Designing a minibinder against an Arenicella pyrophosphokinase

The target is 2-amino-4-hydroxy-6-hydroxymethyldihydropteridine pyrophosphokinase from Arenicella, an enzyme of folate synthesis.

Target sequence: MVNDMHSALEHGSGHLESIAYLGLGANLGDPVQQLIDAKNYLSKLPNCKILNASAYYLTSPVGYQSQPDFVNCVVALETTLSAEVLLQKTQKIENLLGRTRVLGNQNAPRLIDIDILLFGDVQLNTADLSIPHPRIAERLFVLLPLSELLHNQAHRLLGSVSSLLSDNQFEGQSVFRLVM

The binder is a 93-residue miniprotein.

Starting sequence: MAKVLEVDIIFDPDKKVVIGELLNPKVLKFFKELTPEMAKKDGVKYLKVKLLSKKGKSVIEKIKVKKGEIVKRSFKFIENEDGELTVEVKKLD

The site centres on the target's strand from Gln173 to Leu178, with its flanking loops, nearby helical residues and the stretch from Leu58 to Val71. The binder's second strand runs alongside it. All structures and binding outcomes here are computer predictions, and none comes from an experiment. Each trial alters the baseline, meaning the best design so far, which is initially the starting sequence.

Trial 1. Problem: The binder receives lysine in place of Pro25, a helix residue against target Leu178, Val179 and Met180, and methionine in place of Pro36, which rests on target Ser174 and Phe176. Do these substitutions leave predicted affinity intact? Solution: No, it drops, and the baseline stays. Lys25 loses Val179 and Met36 loses Ser174, while binder Ile9 leaves Phe176 and Lys16 leaves target Glu171. Flexible chains may fit less snugly than compact prolines, but neither substitution can be blamed individually.

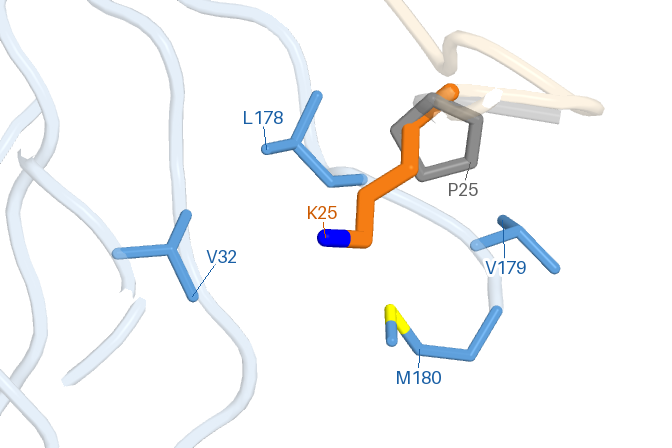
Lysine in place of Pro25 near target Leu178, Val179 and Met180, with the old side chain gray, the new one orange and target residues blue. The close-ups each come from a single predicted structure, whose polar contacts are dashed; the description keeps to bonds found in a majority of the models.

Trial 2. Problem: Binder Gly20, in the second strand, forms backbone hydrogen bonds with target Val175 and Arg177. True or false: leucine in place of Gly20 changes predicted binding very little. Solution: False; it deteriorates sharply. The model finds no reliable bound arrangement. Glycine has no side chain, so a likely explanation is that leucine needs room the paired strands cannot provide.

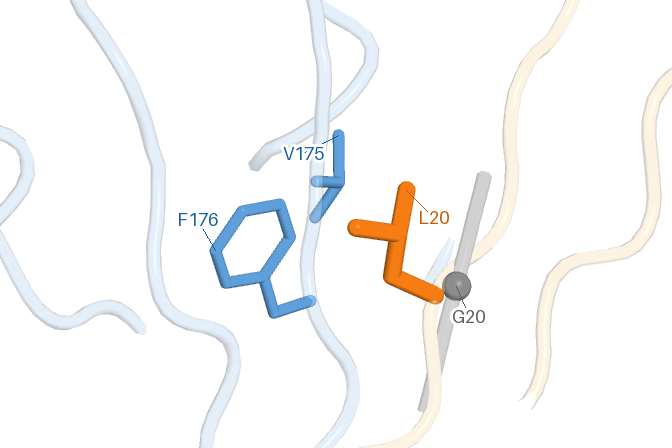
Leucine in place of Gly20, with target Val175 and Phe176.

Trial 3. Problem: Is a variant with aspartate in place of Gly20, the same partner of target Val175 and Arg177, worth pursuing for binding? Solution: No, it is predicted to bind far worse, again without a dependable placement. Burying a charge could be costly, but since a hydrophobic and an acidic residue both fare badly, lack of space is the simpler inference.

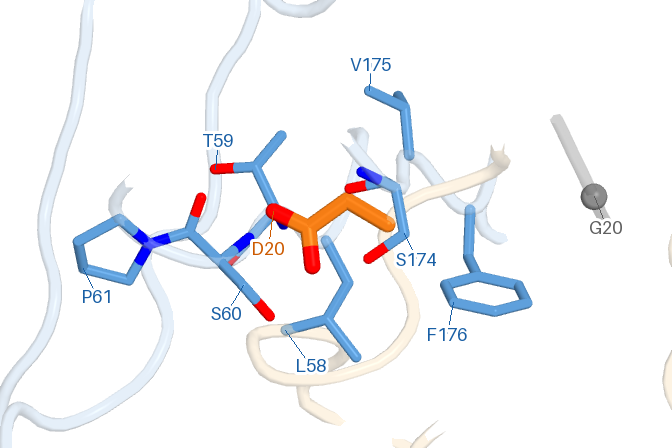
Aspartate in place of Gly20, overlaid on the earlier design's pose, near target Leu58, Ser174, Val175 and Phe176.

Trial 4. Problem: Binder Pro36, in the third strand, touches target Ser174 and Phe176. Does isoleucine in place of Pro36 leave predicted affinity intact? Solution: Yes, it is about the same, and the baseline stays. Ile36 keeps Phe176 but loses Ser174, and binder Leu23 picks up target Val179. Another nonpolar side chain apparently covers the aromatic ring adequately.

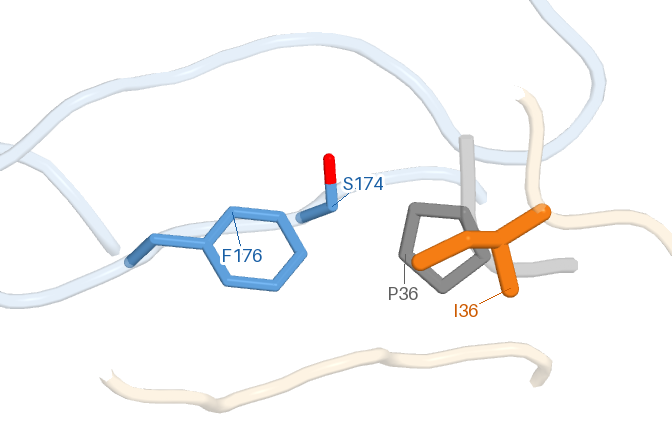
Isoleucine in place of Pro36, with target Ser174 and Phe176.

Trial 5. Problem: Binder Lys16, at the start of the second strand, lies against target Glu171, forms a salt bridge with it, and pairs its backbone with target Gly172. True or false: asparagine in place of Lys16 changes predicted binding very little. Solution: False; it improves, and this variant becomes the baseline. Asn16 still touches Glu171 and bonds to Gly172, without the salt bridge. The contacts do not explain the gain, though exposed salt bridges often contribute little because water competes for the charges.

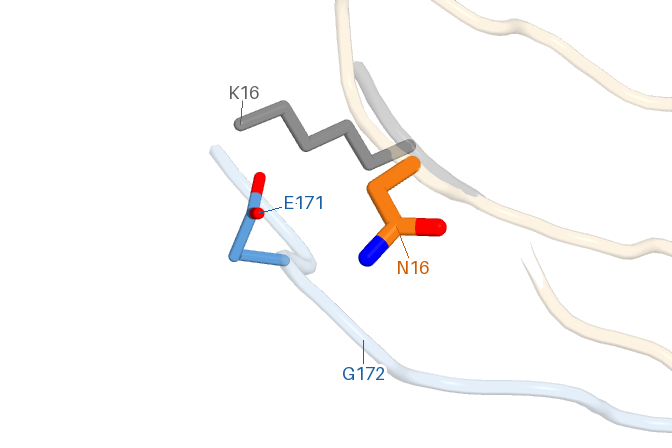
Asparagine in place of Lys16, with target Glu171 and Gly172.

Trial 6. Problem: Binder Val18 pairs through its backbone with target Gln173 and Val175, while its side chain meets Ser174 and Phe176. Is a variant with alanine in place of Val18 worth pursuing? Solution: Not for predicted binding, which is essentially unchanged, so the baseline stands. Ala18 keeps the backbone bonds and Ser174. It loses Phe176, as does binder Leu22, but binder Leu34 reaches that ring and Leu28 reaches target Leu178. These shifts may offset the smaller side chain.

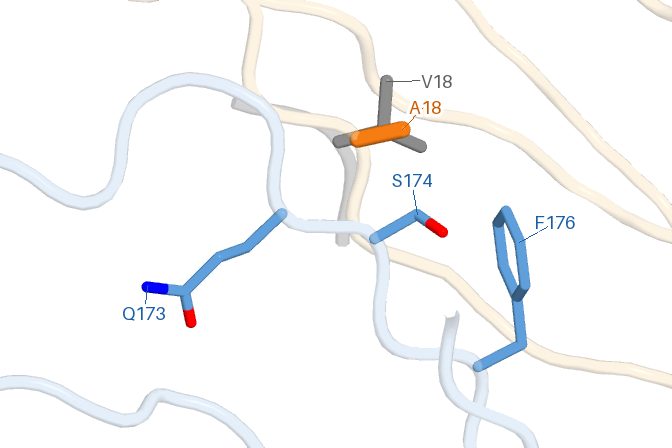
Alanine in place of Val18, with target Gln173, Ser174 and Phe176.

Trial 7. Problem: The binder takes alanine in place of Val17, which touches target Phe170, and glutamine in place of Leu22, which lies on target Phe176 and Leu178 and pairs its backbone with Arg177 and Val179. Does predicted affinity remain intact? Solution: No, it falls steeply, and no convincing complex emerges. Shrinking one hydrophobic side chain and making another polar plausibly loosens both ends of the strand, although their separate effects are unknown.

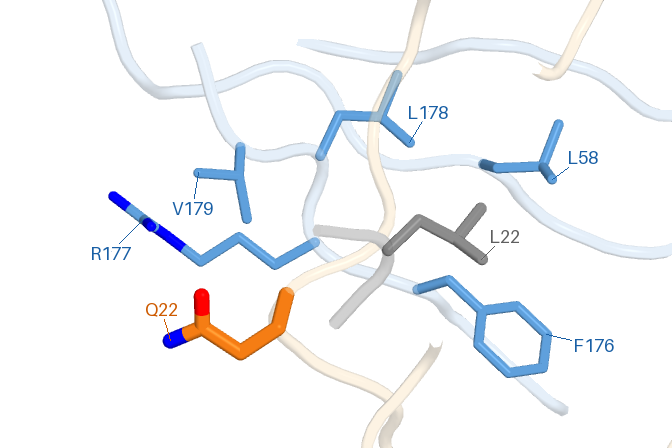
Glutamine in place of Leu22, with target Leu58, Phe176 and Leu178.

Trial 8. Problem: This trial combines aspartate in place of Val17, the binder's contact with target Phe170, and lysine in place of Val18, which meets target Ser174 and Phe176. True or false: predicted binding changes very little. Solution: False; it becomes much weaker, and the binder's position is uncertain. Both substitutions put charges where valines lay against aromatic rings, and aspartate also suits strands poorly. Either or both could be responsible.

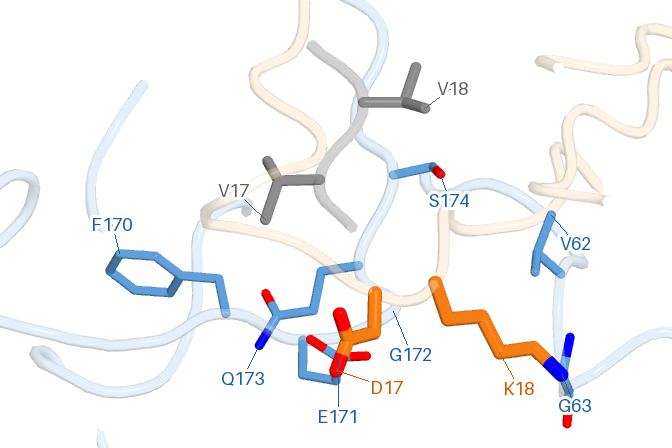
Aspartate in place of Val17 and lysine in place of Val18, overlaid on the earlier design's pose, near target Phe170, Glu171 and Ser174.

Trial 9. Problem: In the baseline carrying Asn16, binder Gly20 still bonds to the backbone of target Val175 and Arg177. Is leucine in place of Gly20 worth pursuing in this setting? Solution: No, it is expected to bind far worse, and the model cannot place it with confidence. The change at position 16 seemingly does nothing to relieve crowding at position 20.

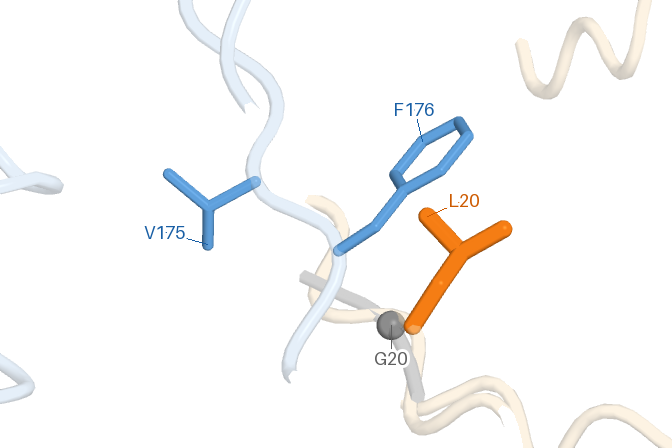
Leucine in place of Gly20, beside target Val175 and Phe176.

Trial 10. Problem: Binder Glu21, in the second strand, forms a salt bridge with target Arg177 and touches Val179. Does histidine in place of Glu21 leave predicted affinity intact? Solution: No, it drops greatly. His21 lies against both residues but makes no salt bridge, and binder Asn16 loses target Glu171. Histidine is mostly neutral, so contact alone apparently cannot replace the charge. Unlike the salt bridge at position 16, this one seems important.

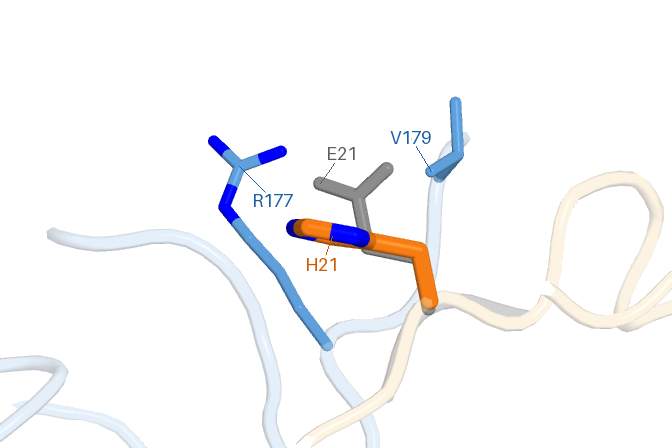
Histidine in place of Glu21, with target Arg177 and Val179.

Trial 11. Problem: Binder Gly20 uses its backbone to hold target Val175 and Arg177. True or false: proline in place of Gly20 changes predicted binding very little. Solution: False; it deteriorates severely, leaving no trustworthy pose. Besides adding bulk, proline lacks the backbone amide hydrogen used in strand pairing, so it probably disrupts the pairing directly.

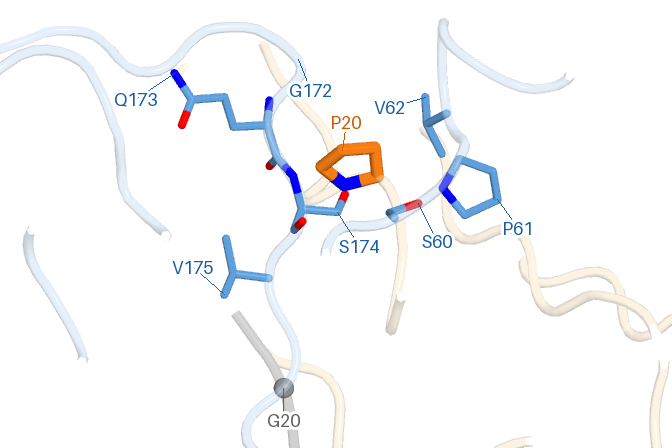
Proline in place of Gly20, overlaid on the earlier design's pose, near target Pro61, Ser174 and Val175.

Trial 12. Problem: The binder gets tyrosine in place of Ile19, which contacts the target's helical Leu140 and Leu144, and lysine in place of Glu21, the partner of target Arg177. Is this variant worth pursuing? Solution: No, it is predicted to bind much worse. Tyr19 retains both leucines, whereas Lys21 keeps only Val179 and brings a positive charge near the arginine. Losing the salt bridge fits the result of trial 10, but tyrosine's share is unresolved.

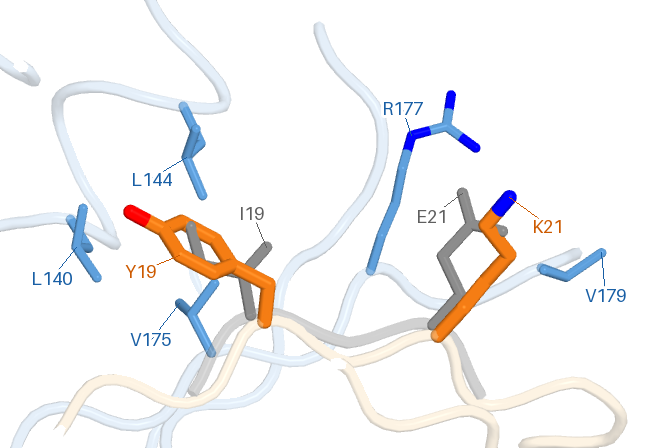
Tyrosine in place of Ile19 and lysine in place of Glu21, with target Leu140, Leu144, Arg177 and Val179.

Trial 13. Problem: The substitutions are arginine in place of Gly20, within the paired strand, and leucine in place of Glu33, a third-strand residue that only grazes target Gln65. Does predicted affinity remain intact? Solution: No, it falls a long way, with no credible docked structure. Crowding at position 20 would be enough to explain this, given the earlier variants, so little can be learned about Leu33.

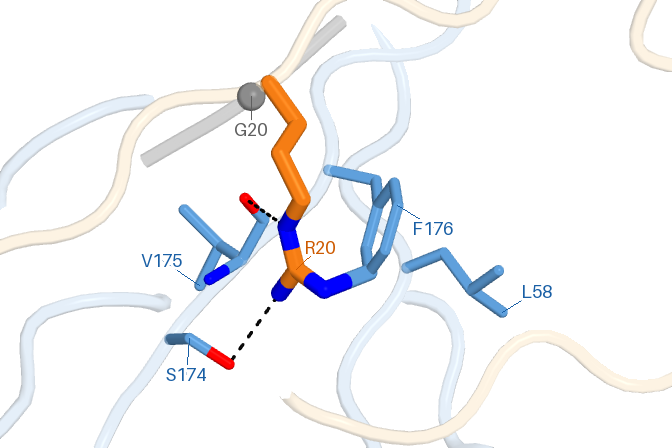
Arginine in place of Gly20, with target Leu58, Ser174, Val175 and Phe176.

Trial 14. Problem: The binder carries threonine in place of Ile19, which rests on target Leu140 and Leu144, and methionine in place of Pro25, which touches target Leu178 and Val179. True or false: predicted binding changes very little. Solution: False; it weakens, and the baseline is kept. Thr19 only skims the leucines and Val175. Met25 contacts target Val32, Leu178 and Met180 and bonds to the backbone of Val179. Poorer packing by the smaller, polar threonine may outweigh these additions, though trial 1 also replaced Pro25 and scored no gain.

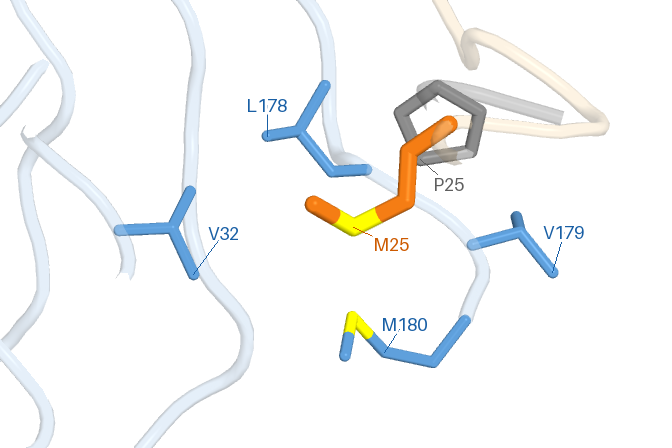
Methionine in place of Pro25, with target Val32, Leu178, Val179 and Met180.

Trial 15. Problem: This trial pairs alanine in place of Val18, which meets target Ser174 and Phe176, with lysine in place of Glu33, which brushes target Gln65. Is the variant worth pursuing? Solution: Yes, it is predicted to bind better and becomes the baseline, with both substitutions. Ala18 retains valine's contacts. Lys33 lies against Gln65 and target Asp69, forms a salt bridge with Asp69 and hydrogen-bonds to the backbone of Gln67. Binder Lys32 and Leu28 also gain contacts, while Asn16, Ile19 and Leu22 lose some. Since Ala18 alone made little difference in trial 6, the charge reversal near Asp69 probably supplies the gain.

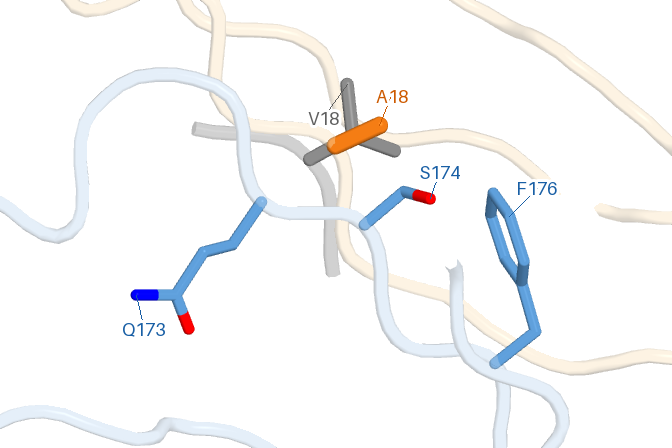
Alanine in place of Val18, beside target Gln173, Ser174 and Phe176.

Trial 16. Problem: Binder Lys33 engages target Gln65, Gln67 and Asp69. Does methionine in place of Lys33 leave predicted affinity intact? Solution: No, it drops, so lysine stays. Met33 touches target Phe176 instead of the loop, and binder Leu28 loses target Leu58 and Leu178. Methionine is similarly long but uncharged, which suggests that lysine's amino group is what secures the loop.

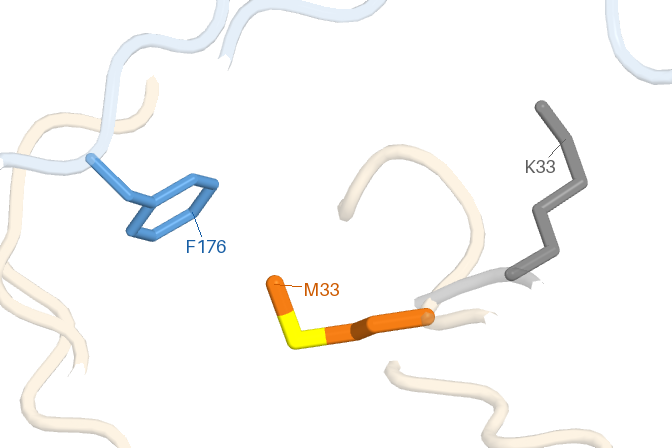
Methionine in place of Lys33 near target Phe176, with the old binder overlaid on the new pose.

Trial 17. Problem: Binder Asn24 sits in a loop and has no lasting contact with the target. True or false: glutamate in place of Asn24 changes predicted binding very little. Solution: True, and the baseline is retained. Glu24 makes only a glancing contact with target Val179, so its charge probably remains in water.

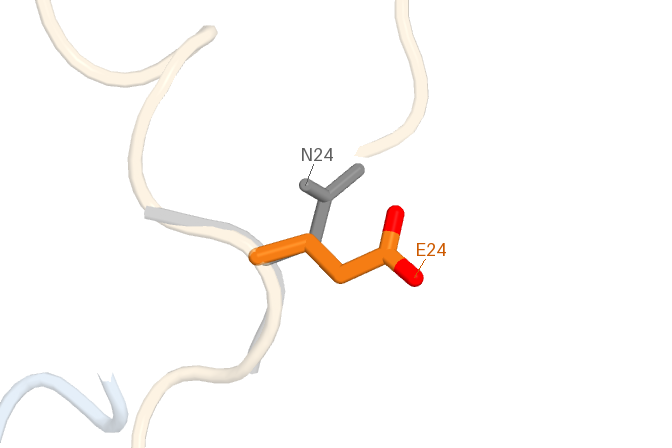
Glutamate in place of Asn24, with no target residue close enough to be drawn.

The best design is the one from trial 15, with asparagine in place of Lys16, alanine in place of Val18 and lysine in place of Glu33. It is predicted to bind far better than the starting design, with a confidently modelled interface.

Final sequence: MAKVLEVDIIFDPDKNVAIGELLNPKVLKFFKKLTPEMAKKDGVKYLKVKLLSKKGKSVIEKIKVKKGEIVKRSFKFIENEDGELTVEVKKLD

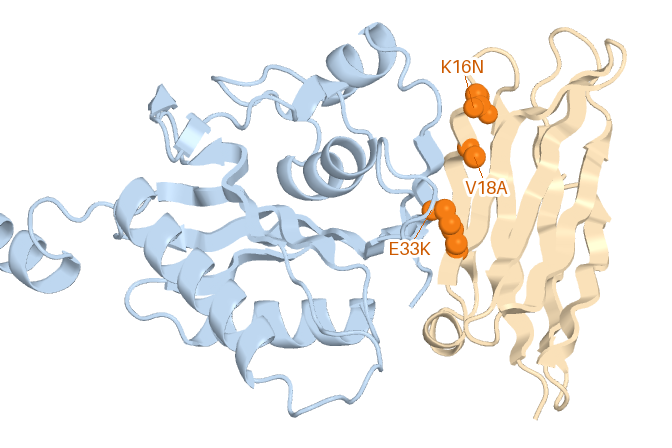
The final complex, with the target pale blue, the binder pale orange and side chains that differ from the start shown as orange spheres.

For this target, the predictions favor a binder strand whose backbone pairs with target residues from Gly172 to Val179, with glycine at binder position 20. They also favor an acid at position 21 facing target Arg177 and lysine at position 33 facing target Asp69. Asparagine is preferred to lysine at position 16.

Hydrophobic side chains appear to carry the rest: binder Val17 on target Phe170, Ile19 on Leu140, and Leu22 and Pro25 on Leu178. The evidence for these comes only from paired substitutions. There is some freedom at binder position 18 (valine or alanine), position 36 (proline or isoleucine) and position 24 (asparagine or glutamate). The changes to avoid are replacing Gly20, removing the charge at 21 or 33 and, more tentatively, putting polar or charged side chains at the strand's hydrophobic contacts.